# Antibody substitutions against bis(5'-nucleosyl)-tetraphosphatase

The target is the enzyme bis(5'-nucleosyl)-tetraphosphatase (asymmetrical), or possibly one domain of it.

Target sequence: MLRKKTIGLIIFKKQGPAIRYLLLHHGGDYWNFPKGRPEAGEAERETALRELREETGIGEVKVIDGFLDGYDYDFDTKIENGEKQQINKTAIFFLGEVGETAVEVSHEHLDFGWFDYETALKRLFYQNGRDLLKRVHKFIVAGQEIVL

Starting antibody Fv: VH: EVQLQESGPSLVKPSQTLSLTCSVTGDYYRFYNWSWIRKFPGNKLEYMGYIFSRGRTNYHPSLKSRISITRDTSKNQHYLQLSSVTTEDTATYYCANEDGEYWGEGTLVTVSA VL: DIVLTQSPATLSVTPGDSVSLSCRASQSVNNDLHWYQQKSHESPRLLIKYATTLESGIPSRFSGSGSGTDFTLSINSVETEDFGMYFCQQVRYTPLTFGGGTKLEIK

Backbone model:
């Protein structure tokens, strides 16, 4: 089974008491987090930061220590001779906080949005992305309650 | 910095189930996959399988009918169970993260009557 | 399964020599190949990831090269602490597989 990996950043900002999440519009109903494939010799964090900059123009982000999460899934695709190639795809994400920043979507995306938690859940196209956001939101809220 | 430590019995009888625990301390959240690897006498390494953070597993095909890898995220622990063992399962067992950056110290398990 | 063939099985050298260890894959694994060192009574230690990337904390005398099916681990000026076993691992296809190893020993 061929293994493929994409790496991204889940981006949030605080607007008063609210937490807003950045999603990118790919087309139709498809909204997702910024992510992409690693380049040769990149560490995973380097990939996430590069993809964020390329897709959104964001260059200043506080990467949150203690968070790295994601999902995987299997699918079949047809190769040139019509045979099936089984693929295990992994998408992993760092968590990043930004202040007020401009977003300039690349030509690969139709739009962007900053959504509150409930709206972001509805916009995420796949269940595994929605489940990931639930874990992210729980992590952020728990971090706000921890006193050292 | 992460530390991994295997624990479990060092001697198992043939036909029994081998059960090992991997305990992880430190930056647990930096990793998304956890692996079990064994080293046979004669220095042969075998990648047994891994568990992804969501509980999905991938096993070596030769072990698929006998192996179970599970996790308890509340304890930062991962577990290996290998059923119906024979003397050919005698090996040093390691847990590791998928990329192999961190390994446990290893634990020798001898399968003997 | 992807078979990784390491050669030579044993390499006897004097400290200060420079050496090359070979790993050949039964089909292309692109650059998805790692190198490990394992000394007696120790766990494996990652040296090189993705064929060429030196792991943090590994001495610069170690380097990796190759892609596709043919890979090389090079040690420039072997030191006494370098003796032990060396393994390659492919991570492109499941099941993940290791090579049979090369023993680096003092001549």
């Amino acid at each position: 089974m061929l293994r493929k990996k994409t790496i991204g950043l889940i981006i949030f900002k605080k607007q008063g008491p609210a937490i807003r999440y950045l999603l990118l519009h790919h087309g139709g109903d498809y909204w997702n987090f910024p992510k992409g494939r690693p380049e040769a010799g990149e560490a995973e964090r380097e990939t996430a930061l590069r993809e964020l900059r390329e897709e959104t123009g964001i260059g200043e982000v506080k990467v949150i220590d203690g968070f790295l999460d994601g999902y995987d899934y299997d699918f079949d695709t047809k190769i040139e001779n019509g045979e099936k190639q089984q693929i295990n795809k992994t998408a992993i994400f760092f968590l990043g906080e930004v202040g007020e920043t401009a977003v300039e979507v690349s030509h690969e995306h139709l739009d962007f949005g900053w959504f509150d938690y409930e709206t972001a859940l509805k916009r995420l196209f796949y269940q595994n992305g929605r489940d990931l956001l639930k874990r992210v939101h729980k992590f952020i809220v728990a971090g706000q309650e921890i006193v050292l | 910095e992460v530390q991994l430590q295997e624990s479990g019995p060092s001697l198992v009888k043939p036909s029994q189930t081998l059960s090992l625990t991997c305990s992880v301390t430190g930056d647990y959240y930096r990793f998304y996959n956890w692996s079990w690897i064994r080293k046979f006498p004669g220095n042969k390494l075998e990648y047994m399988g891994y568990i992804f953070s969501r509980g999905r597993t991938n096993y070596h095909p030769s072990l698929k009918s006998r192996i179970s890898i599970t996790r308890d995220t509340s304890k930062n622990q991962h577990y290996l169970q290998l059923s119906s063992v024979t003397t050919e399962d005698t090996a040093t067992y390691y847990c590791a993260n998928e990329d192999g950056e961190y390994w446990g110290e290893g634990t020798l398990v001898t399968v003997s009557a | 399964d992807i078979v990784l063939t390491q050669s030579p099985a044993t390499l006897s050298v004097t400290p200060g020599d420079s050496v090359s260890l070979s790993c050949r894959a039964s089909q292309s694994v692109n650059n998805d190949l790692h190198w490990y060192q394992q000394k007696s009574h120790e766990s494996p230690r990652l040296l090189i990831k993705y064929a060429t990337t030196l792991e943090s904390g590994i001495p610069s005398r170690f380097s990796g090269s190759g892609s596709g099916t043919d890979f090389t681990l090079s040690i420039n000026s072997v030191e006494t602490e370098d003796f032990g076993m060396y393994f390659c691992q492919q991570v492109r296809y499941t099941p993940l597989t290791f090579g049979g190893g090369t023993k680096l020993e003092i001549k």

The site spans the N-terminal residues M1 to K5, the stretch from G66 to D74, nearby T90 and I92, and helix residues E44 and R135. Binder residues carry H: (heavy) or L: (light), numbered sequentially along each chain; target residues have no prefix. All structures and outcomes here come from computation, with no assay behind them.

## The first two heavy loops and CDR-L3

The first candidate makes H:R54->N and L:Y93->R. H:R54 lies against the like-charged R135, and L:Y93 against L2. Computed against the starting design, the outcome is flat for binding. H:N54 only grazes the target, while L:R93 touches M1 and L2. Removing the repulsion without adding a bond there may be too little.

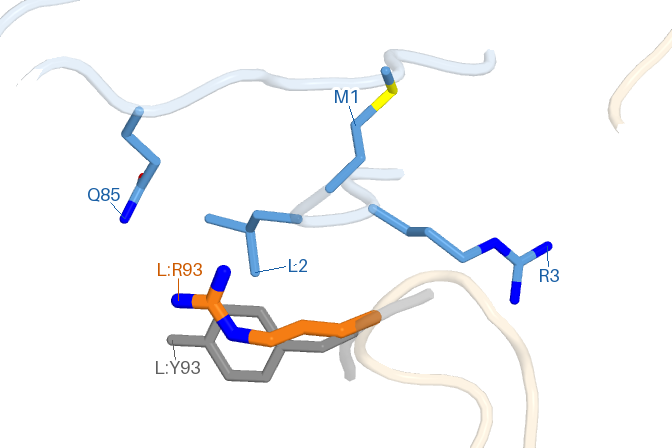
L:Y93->R near M1, L2 and R3, with the old side chain gray, the new one orange and target residues blue. Here and below, any dashes link polar atoms that lie close in one sampled model; the discussion ignores those that don't recur across predictions.

Next come H:R30->M, at a residue that grazes L68, and H:F52->R, replacing a ring that covers G70, Y71, D72 and T90. The binder's predicted hold loosens. H:M30 makes no lasting contact, H:R52 keeps only D72, now through a salt bridge, and the binder repositions. Charge pairing may be a poor trade for the ring's broad contact.

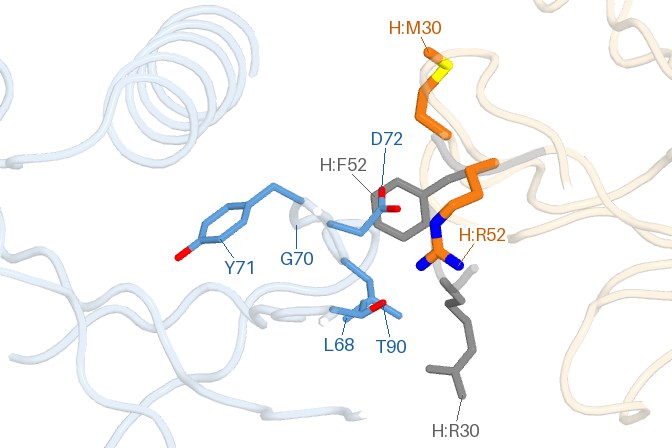
H:F52->R and H:R30->M beside L68, G70, Y71, D72 and T90.

H:R54->Q revisits the arginine beside R135, together with H:Y32->L, whose tyrosine hydrogen-bonds to K5 and E44 and touches L68 and I92. Predicted binding comes out stronger than for the starting design. H:L32 gives up the hydrogen bonds but keeps L68, and H:Q54 bonds to D69 and R135. Glutamine, longer than asparagine, plausibly turns repulsion into attraction, though leucine may contribute too. Both carry forward.

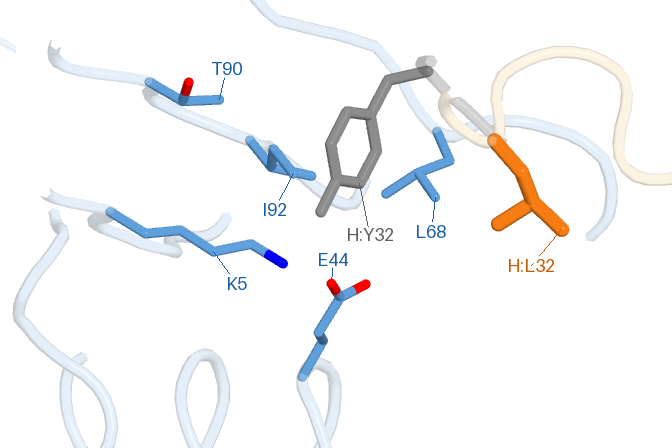
H:Y32->L among K5, E44, L68, T90 and I92.

H:N33->K changes a residue with no persistent contact, and L:R92->Q one that touches L2 and pairs backbones with R3. Computed against the best design so far, the outcome is positive for binding. L:Q92 keeps those contacts. H:K33 forms a salt bridge with D72 and a hydrogen bond with T90, and H:Y50 now bonds to D72 and N88. This network likely outweighs placing lysine near R3, though the substitutions are not separated. Both are kept.

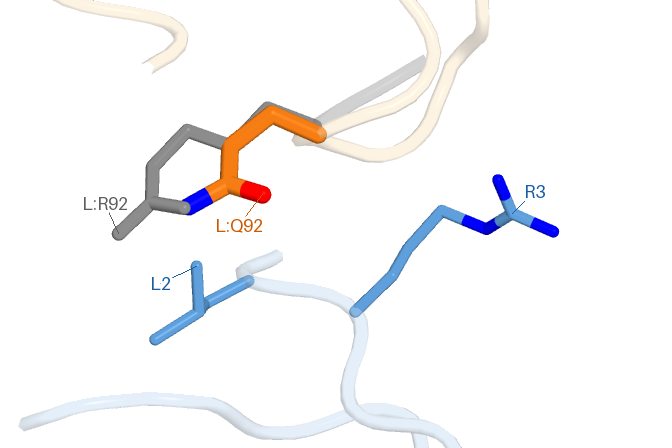
L:R92->Q beside L2 and R3.

The next candidate combines H:F31->W, H:L32->I, H:R56->Y and L:Y93->M. H:F31 has no regular partner, H:L32 sits against L68, D69 and I92, H:R56 salt-bridges D72 and D74, and L:Y93 touches M1 and L2. The modelled grip loosens. H:W31 reaches L68, D69 and R135, H:Y56 bonds to D74 and N88, and L:M93 keeps its partners. However, H:I32 disengages and H:Q54 loses its D69 bond, which may outweigh the additions.

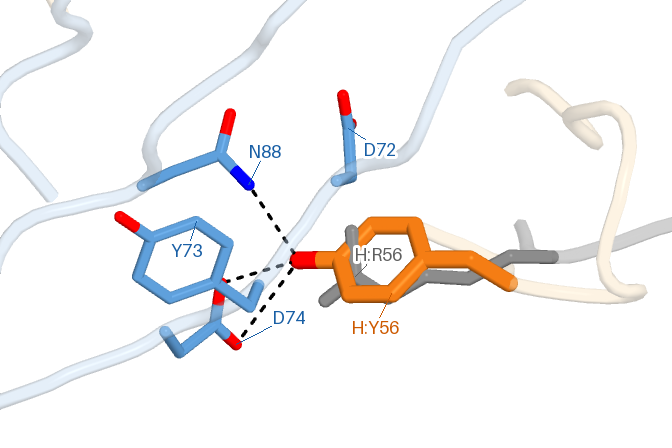
H:R56->Y near D72, Y73, D74 and N88.

## CDR-H2 along the D72 strand

H:F52->N replaces the ring over G70 to D72, and H:S53->N a serine that just brushes D69. Predicted binding comes out weaker than for the best design so far. The asparagines bond to D72 and the G70 backbone, respectively, but the binder moves and H:L32 leaves L68 and D69. The ring may help seat the heavy chain.

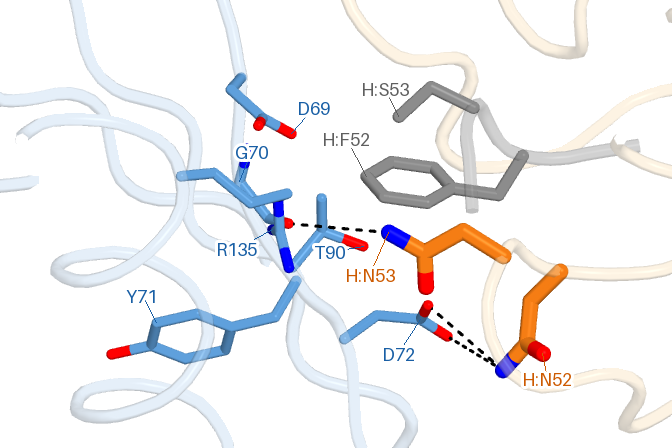
H:F52->N and H:S53->N near D69 to D72, T90 and R135.

H:Q54->Y alters the residue contacting D69 and R135, and H:R56->L the one bridging D72 and D74. The computed outcome is strongly negative for binding. H:Y54 lies against G70, Y71 and R135 and bonds to the D72 backbone, while H:L56 merely touches D72. The D69 bond and both salt bridges disappear, probably leaving these acidic side chains short of polar partners.

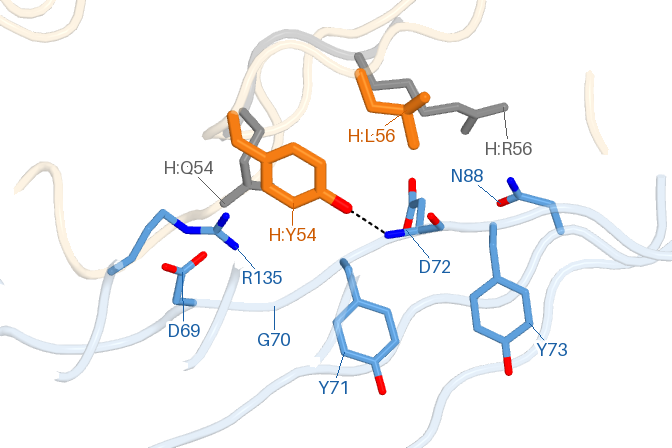
H:Q54->Y and H:R56->L along D69 to Y73, with N88 and R135.

## The rim and the target's N-terminus

L:T53->H changes a residue skimming G41, and L:Q92->F the one paired with the R3 backbone. The predicted hold is essentially unchanged. L:H53 meets A40 and G41, and L:F92 keeps the L2 contact and backbone bond. Position L:92 probably tolerates varied side chains because that bond does not use them.

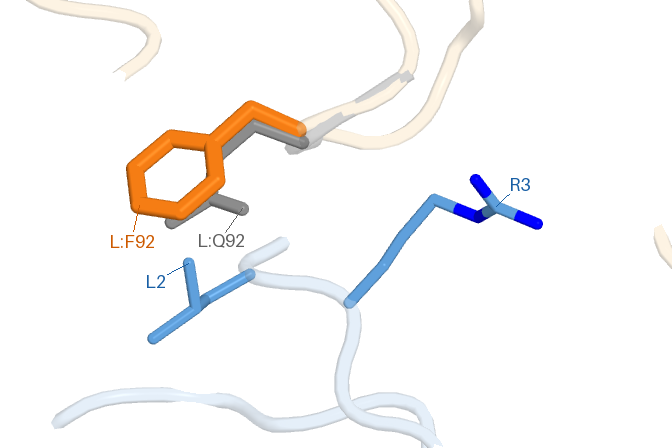
L:Q92->F beside L2 and R3.

H:Y29->F alters a contact with G66, and L:T94->L a residue that bonds to the M1 backbone and touches R3. Modelled binding comes out about equal to the best design so far. H:F29 only brushes L68, while L:L94 retains the backbone pairing and touches M1, R3 and N88. Small losses and gains may cancel.

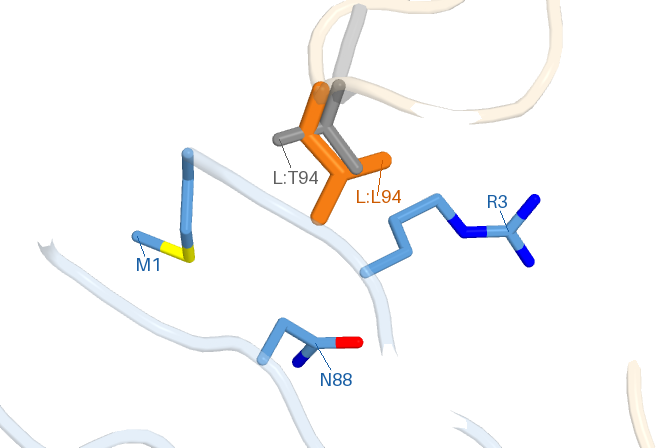
L:T94->L near M1, R3 and N88.

## Around D72, D74 and R3

This candidate joins H:R56->N, H:N58->H, H:E98->D and L:T94->M. H:R56 bridges D72 and D74, H:N58 grazes D74 and N88, H:E98 salt-bridges R3, and L:T94 bonds to M1. The computed outcome is positive for binding. H:N56 bonds to the side chain and backbone of D72, while H:H58 bonds to D74 and N88 and touches M1. H:D98 keeps the salt bridge, and L:M94 keeps the backbone pairing while lying against M1 and R3. Well-placed neutral donors can apparently replace arginine's charge, though no substitution earns individual credit. All four carry forward.

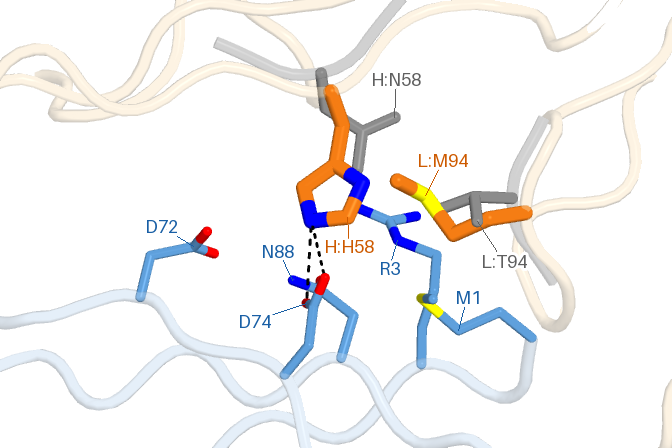
L:T94->M and H:N58->H among M1, R3, D72, D74 and N88.

H:L32->T shortens the side chain against L68, D69 and I92, and H:Y50->T removes the ring bonded to D72 and N88. The predicted hold loosens sharply. H:T32 touches G70 instead, H:T50 disengages, and the binder resettles without the H:K33 salt bridge. The threonines are probably too short to maintain the original seating.

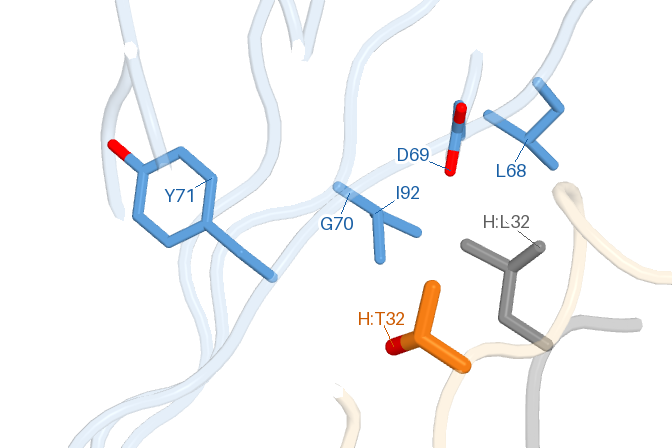
H:L32->T near L68 to Y71 and I92.

H:S53->H enlarges the serine skimming D69, and L:V91->E replaces a valine whose backbone bonds to R3. Predicted binding comes out far weaker than for the best design so far. H:H53 bonds to D69 and L:E91 salt-bridges R3, yet H:K33 and H:Y50 lose their bonds to D72. The added glutamate might draw the lysine away from the target.

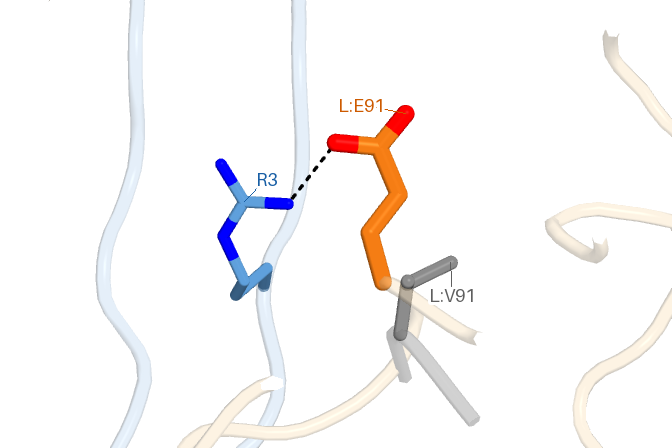
L:V91->E beside R3.

## The heavy-chain center and its neighbors

H:K33->F replaces the lysine bonded to D72 and T90, and L:L96->D a leucine resting against R3. The computed outcome is heavily negative for binding. H:D98's partner R3 gains a salt bridge from L:D96, but H:F33 keeps only a T90 contact and H:Y50 loses D72 and N88. The new charge pair seemingly cannot replace that network.

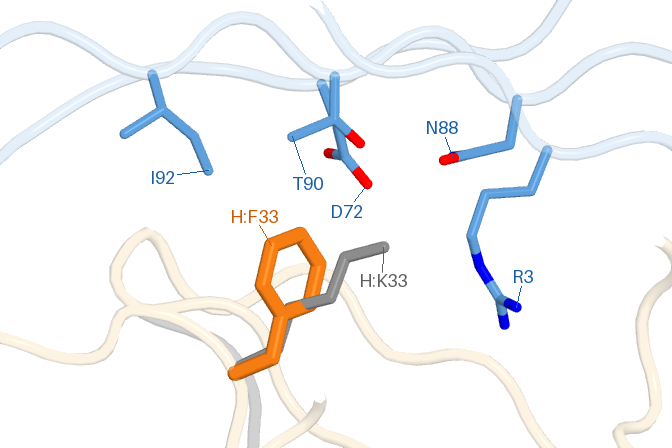
H:K33->F among R3, D72, N88, T90 and I92.

Next are H:L32->Y at the L68 and I92 patch, H:K33->V at D72 and T90, H:Q54->D at D69 and R135, and H:H58->N at D74 and N88. The expected hold loosens greatly. No reliable placement emerges, so contacts cannot explain the result. Losing lysine while adding an acid near D69 is one possible cause.

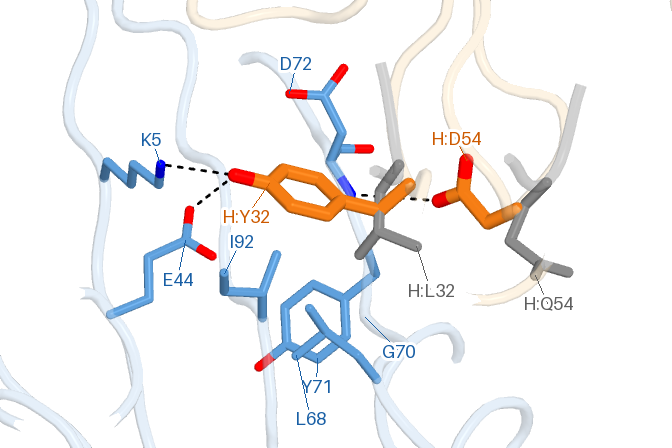
H:L32->Y and H:Q54->D with K5, E44, L68, G70 to D72 and I92.

H:K33->P, H:F52->L and H:N56->S each change a residue contacting D72, while L:T53->N changes the one skimming G41. Predicted binding comes out much weaker than for the best design so far. The docking is again too uncertain to read. Disturbing so much around D72 may remove the anchor.

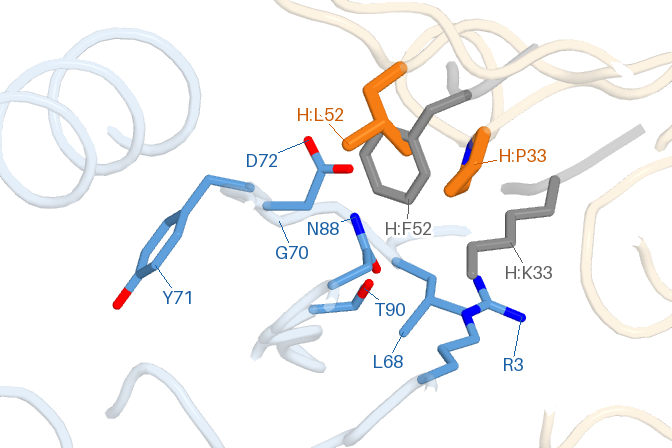
H:F52->L and H:K33->P with R3, L68, G70 to D72, N88 and T90.

H:F52->I replaces the ring spanning G70 to D72 and T90, and H:D98->E lengthens the acid paired with R3. The computed outcome is strongly negative for binding. H:E98 keeps its salt bridge, but H:I52 reaches only Y71 and D72, and H:K33 loses its bridge. Since glutamate served in earlier designs, the missing flat ring is the likelier cause.

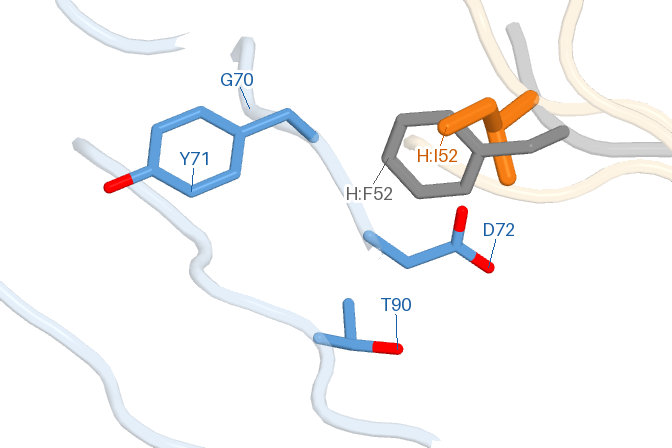
H:F52->I beside G70, Y71, D72 and T90.

H:L32->F and H:K33->R change the residues facing L68 and D72, respectively. They come with L:V91->A, at the backbone bond to R3, and L:Y93->S, at the L2 contact. The modelled grip loosens markedly. H:F32 and L:A91 keep their partners, but L:S93 hardly reaches the target. H:R33 stays near R3 without bonding to D72 or T90, and H:Y50 loses its bonds. Positive charge alone seems insufficient without lysine's fit.

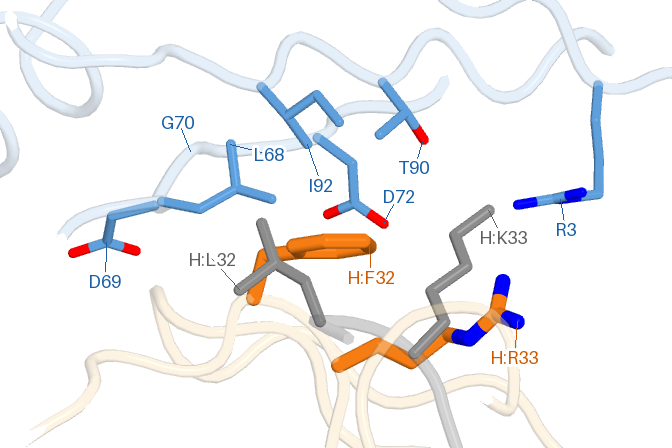
H:L32->F and H:K33->R near R3, L68 to G70, D72, T90 and I92.

## What the target wants

The best design overall carries H:Y32->L, H:N33->K, H:R54->Q, H:R56->N, H:N58->H, H:E98->D, L:R92->Q and L:T94->M. It is predicted to bind far better than the start, with a confidently modelled interface.

Final Fv: VH: EVQLQESGPSLVKPSQTLSLTCSVTGDYYRFLKWSWIRKFPGNKLEYMGYIFSQGNTHYHPSLKSRISITRDTSKNQHYLQLSSVTTEDTATYYCANDDGEYWGEGTLVTVSA VL: DIVLTQSPATLSVTPGDSVSLSCRASQSVNNDLHWYQQKSHESPRLLIKYATTLESGIPSRFSGSGSGTDFTLSINSVETEDFGMYFCQQVQYMPLTFGGGTKLEIK

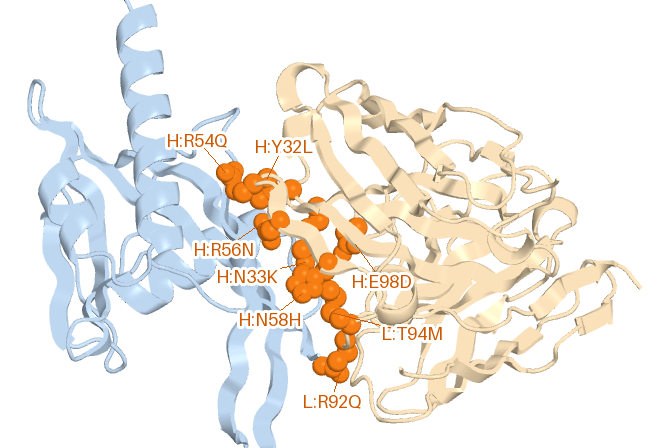
The final complex, with the target pale blue, the binder pale orange and side chains changed from the start as orange spheres.

The predictions favor a network centered on D72: lysine at H:33 for the salt bridge, tyrosine at H:50 and asparagine at H:56 for hydrogen bonds, and phenylalanine at H:52 lying across the strand. Around it, they favor leucine at H:32 against L68 and I92, glutamine at H:54 between D69 and R135, and histidine at H:58 toward D74 and N88. Because substitutions always come in groups, these individual preferences are inferences.

At the N-terminus, the favored design offers R3 an acid at H:98 and a leucine at L:96, and K5 an acid at H:99. CDR-L3 supplies backbone bonds to M1 and R3, and the side chains at L:92 and L:94 appear tolerant of change.

The predictions argue against replacing H:K33 or H:F52, even with chemically similar residues, and against shrinking H:Y50. Extra acids aimed at R3 from CDR-L3 also look best avoided, since their new salt bridges come with lost bonds at D72.